User: The target is 7,8-dihydroneopterin aldolase from Alphaproteobacteria: MNQPAPVQPLTVQEPAWRTRRIFVRDLVVPCLIGVHRHEKDGRQRVRINLDLDVAEDEAAHGDRLVNVVCYEEIISAIRRITDAGHINLVETLAERVADYCLGDPRVRMARVRIEKLDVFADAGSVGVEIERANRAQ

The starting design is a 91-residue minibinder: SALERLKREVLAFVEEGLREVEDEEDREAYEYLERMVREARNLMALFRAGFKFLFLIGEPDPAMERILDRVWDADEEYRRRHGPSGAAAQQ

The predicted pose of the binder on its target:
Amino acid sequence: MNQPAPVQPLTVQEPAWRTRRIFVRDLVVPCLIGVHRHEKDGRQRVRINLDLDVAEDEAAHGDRLVNVVCYEEIISAIRRITDAGHINLVETLAERVADYCLGDPRVRMARVRIEKLDVFADAGSVGVEIERANRAQ
Amino acid sequence: SALERLKREVLAFVEEGLREVEDEEDREAYEYLERMVREARNLMALFRAGFKFLFLIGEPDPAMERILDRVWDADEEYRRRHGPSGAAAQQ
């Protein structure tokens, strides 16, 4: 009999991975953004929407701020990112925000929508939405 | 690389802070920062580690702010040279 000893399904607890959705809705910030010459002289209104899926099994730890993803911190970071200087593409801003969020391994997925509100009089907004995930880290 | 140089700067900041820290919550913030810096694989992850440290401490720290400004500038330069796809992992 050349079959290895049958591996019975381990009574392994399924990973008790749960995620919590952290979100920021409709954060509007002034931002130097865009590639056109007229866009380099003044700030435009940019609307940011963010959804993060955060692992709860690593956050079950005594109501400690060091152990959780906090949207106050994230909003403060977004403001710093948008204030750091001119950004050419909305995709670049979206990637920087996503990269920031995913810098915490507890964040499993980040969805970032960036909308320019002042580009066309007859469109409410134009922009991008991206979704990025932490894989095996 | 810029990433490895800046990680060393942050780790030096941590070592000095841990020698002087008296408060348990501040100690936890330094220990968090050390872990996150060692795990950071790109400049923005390093930026997040330092920025969350400032949030956890709850007060300004000019030395960390200067490091974060340099991390940001390095990330901008790296992206200009390598484009958006170059941010995933940095040497």
């Amino acid at each position: 009999m050349n079959q290895p000893a049958p591996v019975q399904p381990l009574t392994v607890q399924e990973p008790a991975w749960r995620t919590r959705r952290i979100f920021v809705r409709d954060l509007v910030v002034p931002c130097l953004i865009g590639v056109h010459r007229h866009e380099k002289d003044g700030r435009q209104r940019v609307r940011i929407n963010l959804d993060l899926d955060v692992a709860e099994d690593e956050a079950a730890h005594g109501d400690r701020l060091v152990n959780v993803v906090c949207y106050e911190e994230i909003i403060s970071a977004i403001r710093r990112i948008t204030d750091a200087g001119h950004i050419n593409l909305v995709e670049t801003l979206a990637e920087r925000v996503a990269d920031y969020c995913l810098g915490d391994p507890r964040v499993r997925m980040a969805r970032v929508r960036i909308e320019k509100l002042d580009v066309f009089a007859d469109a409410g907004s134009v922009g991008v939405e991206i979704e990025r995930a932490n894989r095996a880290q | 690389s810029a990433l490895e140089r800046l990680k060393r700067e942050v780790l030096a900041f941590v070592e000095e802070g841990l020698r002087e820290v008296e408060d348990e919550e501040d100690r936890e913030a330094y220990e968090y920062l050390e872990r996150m810096v060692r795990e950071a694989r790109n400049l923005m992850a390093l930026f997040r580690a330092g920025f969350k440290f400032l949030f956890l401490i709850g007060e300004p720290d000019p030395a960390m702010e200067r490091i974060l400004d340099r991390v940001w500038d390095a990330d901008e330069e790296y992206r200009r040279r390598h484009g958006p796809s170059g941010a995933a992992a940095q040497q």

Where do they meet?

Expert: The binder lies across a mostly helical site, chiefly using its third and fourth helices. The target offers hydrophobic surface at Leu65, Val66, Ile81 and Tyr100, amid charged residues such as Glu73, Arg80, Arg96 and Asp99. All structures and outcomes here are computed predictions, untested by experiment. Each mutant is compared with the parent, the best design so far, and only improvements carry forward.

User: Is Phe51Ala expected to keep, gain or lose binding?

Expert: It is likely to lose binding. Phe51, on the binder's third helix, rests against target Ser76, Ala77, Arg80 and Tyr100. Alanine reaches only Tyr100, probably leaving a gap, and binder Arg48 loses its hydrogen bonds to the target backbone. Phenylalanine stays.

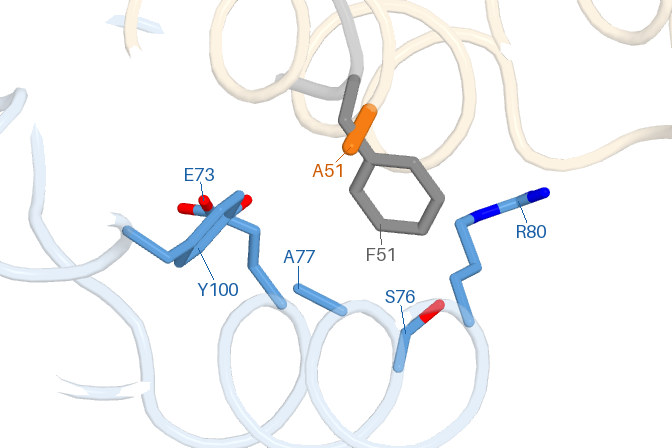
Phe51Ala, with the old side chain gray, the new one orange, and target Glu73, Ser76, Ala77, Arg80 and Tyr100 blue. Here and below, any dashes link polar atoms that lie close in one sampled model; the text counts only contacts that most of the models share.

User: Relative to the parent, is Ala63Glu tighter or looser?

Expert: Neither; predicted affinity is about the same. This fourth-helix position makes no lasting contact with the target as either alanine or glutamate.

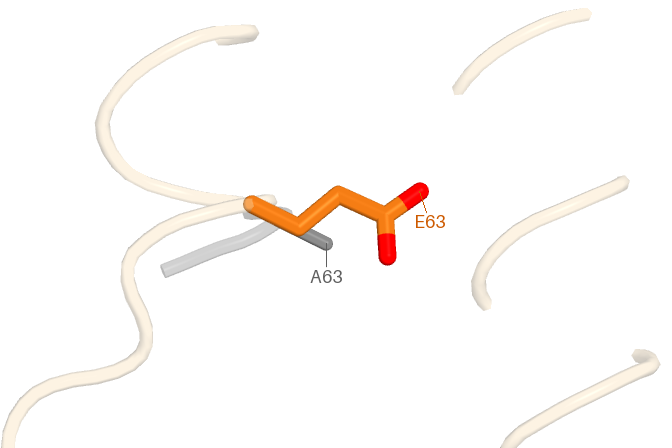
Ala63Glu, with no target residue near enough to draw.

User: What's Phe47Trp likely to do to binding?

Expert: Likely enhance it. On the third helix, tryptophan keeps phenylalanine's contacts with target Arg80 and Tyr100 and also reaches Ile81. Binder Lys52 gains a salt bridge to target Glu73, while binder Asp69 loses its bridge to Arg80. The larger ring plausibly buries more hydrophobic surface. This mutant becomes the parent.

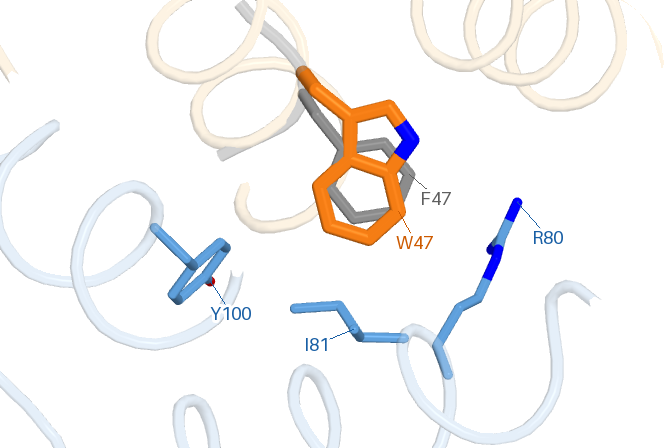
Phe47Trp beside target Arg80, Ile81 and Tyr100.

User: Should Leu56Tyr keep, gain or lose binding?

Expert: It is likely to keep it. Both side chains lean from the third helix onto target Leu65 and Val66, so the ring finds no new partner.

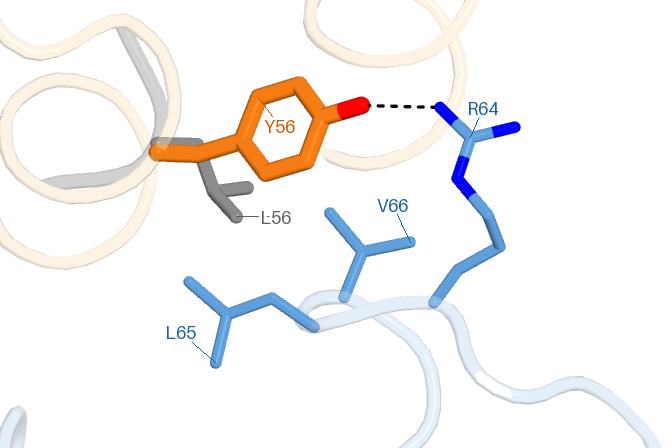
Leu56Tyr beside target Arg64, Leu65 and Val66.

User: Does Ala87Pro make a tighter or a looser binder?

Expert: Neither, by prediction. Alanine on the fifth helix only grazes target Asp99, and proline has no persistent contact, so little is given up.

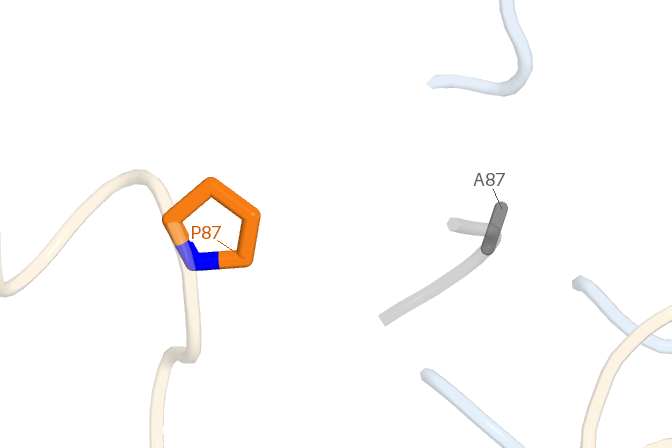
Ala87Pro, with the old binder overlaid on the new pose and no target residue near enough to draw.

User: What is the likely effect of Phe51Met?

Expert: Weaker predicted binding. Methionine still touches target Ser76, Ala77, Arg80 and Tyr100, but a flexible chain may fit there less well than a flat ring. Salt bridges also rearrange elsewhere, and binder Met44 loses contact with target Asp99. The parent stands.

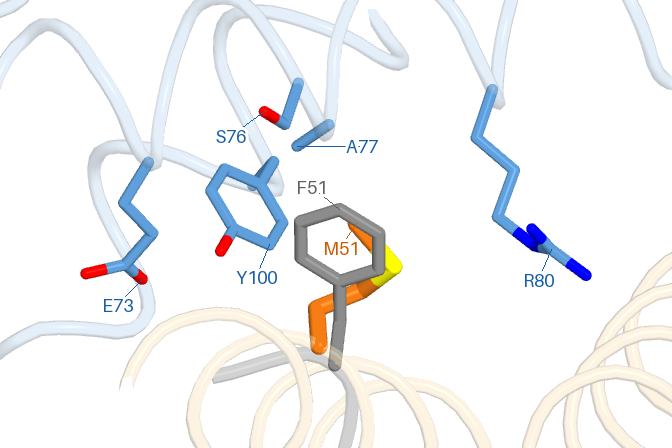
Phe51Met among target Glu73, Ser76, Ala77, Arg80 and Tyr100.

User: Would Lys52Phe be expected to keep, gain or lose binding?

Expert: Likely keep it. This third-helix lysine hydrogen-bonds to the backbone of target Val68 and pairs with Glu73, but sits near the target's positive Arg106. Phenylalanine retains only packing against Glu73. Relief from repulsion may offset the lost polar bonds.

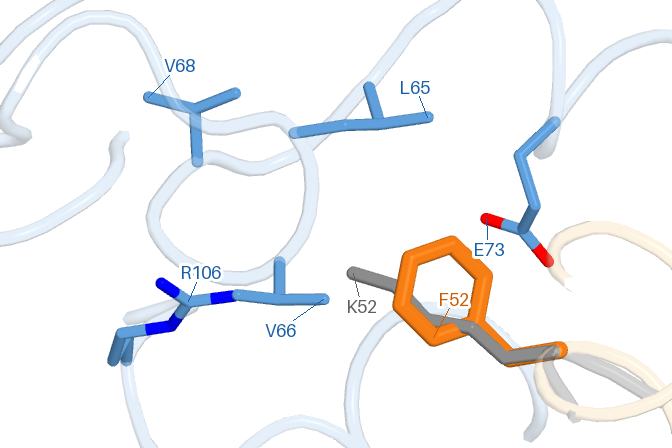
Lys52Phe with target Leu65, Val66, Val68, Glu73 and Arg106.

User: Is Arg48His tighter or looser than the parent?

Expert: Tighter, as modelled. Histidine on the third helix keeps the hydrogen bond to target Tyr100's backbone and still nestles against Tyr100, Gly103 and Asp104. Arginine's salt bridges to Glu73 and Asp104 disappear, while binder Met36 regains a contact with target Pro105. A compact ring may suit this spot, though the contacts do not fully explain the gain. His48 joins Trp47 in the parent.

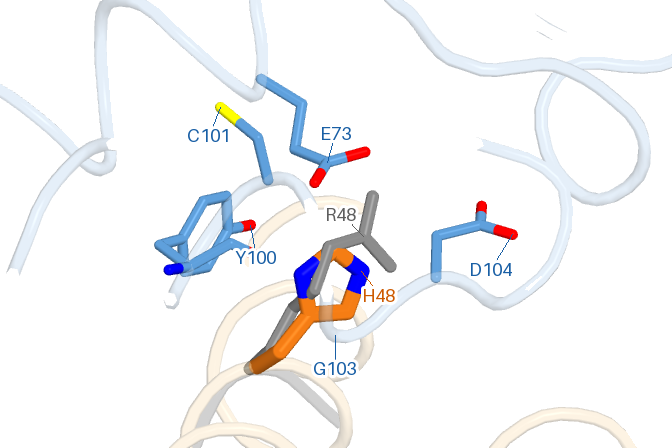
Arg48His with target Glu73, Tyr100, Cys101, Gly103 and Asp104.

User: What's Trp72Gln likely to do?

Expert: Likely nothing to binding. The fourth-helix tryptophan covers target Ile81, Ala84 and Arg96, whereas glutamine meets only Ala84. New contacts elsewhere, including a salt bridge from binder Asp75 to Arg96, may compensate.

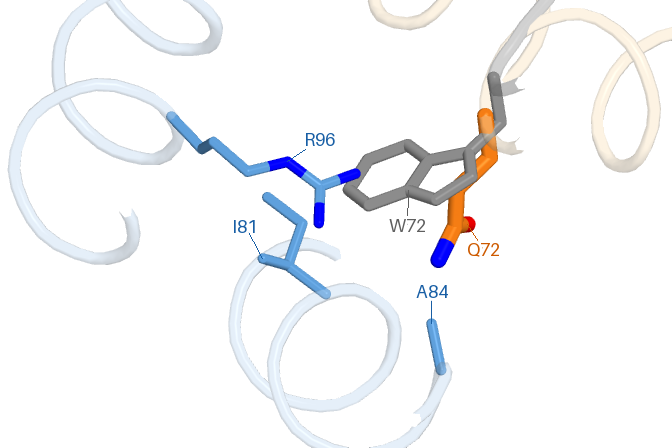
Trp72Gln beside target Ile81, Ala84 and Arg96.

User: Is binding expected to hold, rise or fall with Phe51His?

Expert: It is likely to hold. Histidine preserves phenylalanine's contacts and adds hydrogen bonds to target Ser76 and Arg80 and the backbone of Glu73 and Ala77. Binder Lys52 loses its salt bridge to Glu73. The flat ring seems to fit, with the new bonds perhaps just repaying the cost of burying polar atoms. Phe51 remains.

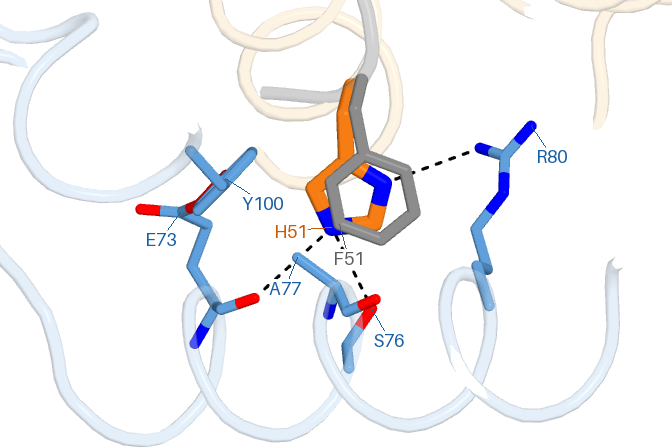
Phe51His among target Glu73, Ser76, Ala77, Arg80 and Tyr100.

User: Does Leu56Glu tighten or loosen binding?

Expert: Neither; computed affinity is close to the parent's. Glutamate still lies against target Leu65 and Val66, presumably through its carbon stem. As with tyrosine, the position appears tolerant.

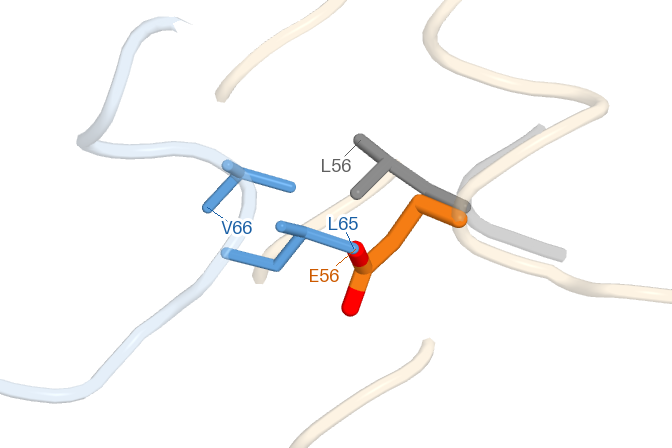
Leu56Glu beside target Leu65 and Val66.

User: How is Ala87Ser likely to affect binding?

Expert: Hardly at all, by prediction. In the current parent, alanine rests against target Asp99. Serine only brushes Asp99 and Leu102, and its hydroxyl gains no steady hydrogen bond.

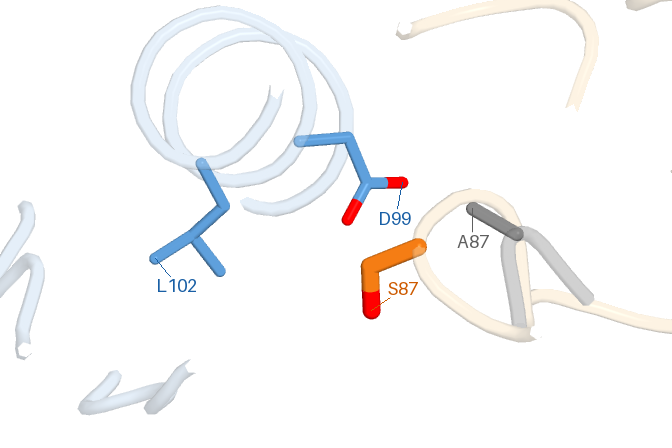
Ala87Ser near target Asp99 and Leu102.

User: Should Ala88Arg keep, gain or lose binding?

Expert: It is likely to gain binding. Alanine on the fifth helix has no stable target contact. Arginine reaches out to form salt bridges with target Glu95 and Asp99 and lies against Arg132. Pairing with that acidic patch apparently outweighs repulsion from Arg132. The change enters the parent.

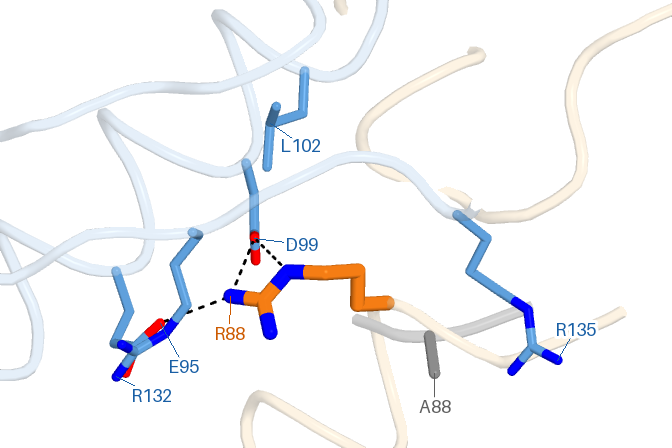
Ala88Arg with target Glu95, Asp99, Leu102, Arg132 and Arg135.

User: Against that parent, is Glu25Asp tighter or looser?

Expert: Neither, in the prediction. The second-helix glutamate skims target Arg64, and aspartate forms a salt bridge with it. Competition from water may leave that pairing worth little.

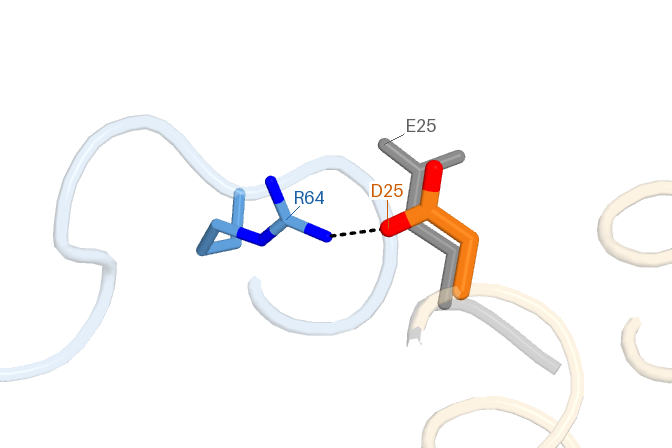
Glu25Asp beside target Arg64.

User: What's Pro84Asn likely to do to binding?

Expert: Likely nothing. Either residue on the fifth helix touches target Glu95. Binder Arg88 adds packing against target Asp99, without evident benefit.

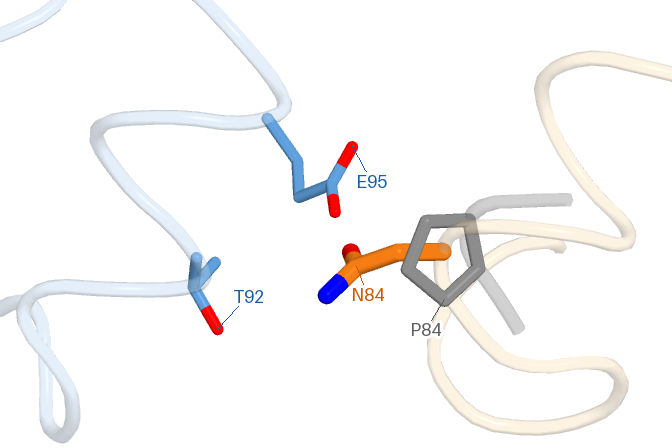
Pro84Asn near target Thr92 and Glu95.

User: Is Phe51Tyr expected to keep, gain or lose binding?

Expert: It is likely to lose binding. Tyrosine keeps the contacts with target Ser76, Ala77, Arg80 and Tyr100 and adds hydrogen bonds to Ser76, so these contacts do not explain the loss. Since polar histidine is tolerated, the extra length may be the trouble. Phenylalanine stays.

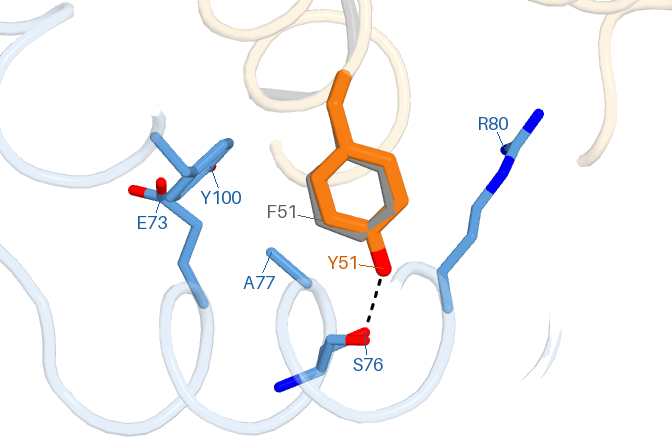
Phe51Tyr among target Glu73, Ser76, Ala77, Arg80 and Tyr100.

User: Is Glu39Ile a tighter or a looser binder?

Expert: Neither; modelled affinity roughly matches the parent's. Isoleucine on the second helix settles against target Pro105, which glutamate only grazes, but this small hydrophobic contact seems to add little.

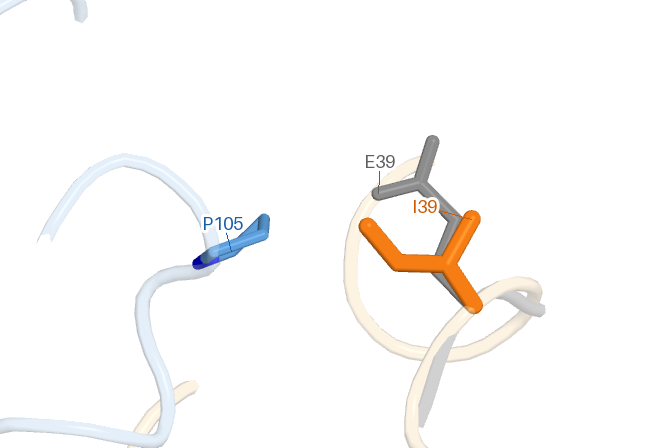
Glu39Ile beside target Pro105.

User: Which design is best overall?

Expert: Phe47Trp + Arg48His + Ala88Arg, which is predicted to be far better than the start and has a confidently modelled interface. Its sequence is: SALERLKREVLAFVEEGLREVEDEEDREAYEYLERMVREARNLMALWHAGFKFLFLIGEPDPAMERILDRVWDADEEYRRRHGPSGARAQQ

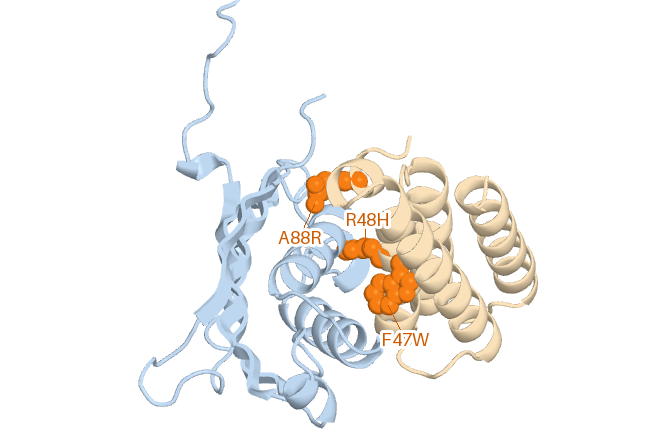
The final complex, with the target pale blue, the binder pale orange and the changed side chains as orange spheres.

User: What does this target want from a binder?

Expert: The predictions favor an interface built around the binder's third helix. They prefer tryptophan at 47, spanning target Arg80, Ile81 and Tyr100, and a compact histidine at 48, hydrogen-bonded to Tyr100's backbone. Position 51 suits a flat ring of modest size, either phenylalanine or histidine. On the fifth helix, they favor a long, positive side chain at 88 to reach target Glu95 and Asp99.

Binder Met44 and Phe55 add packing, and binder Glu28, Glu65, Glu76 and Arg79 add salt bridges, though no mutant probes their worth. Positions 52, 56 and 72 touch the target yet tolerate quite different residues. The predictions give no reward for the extra contacts at 25 or 39, and they argue against alanine, methionine or tyrosine at 51.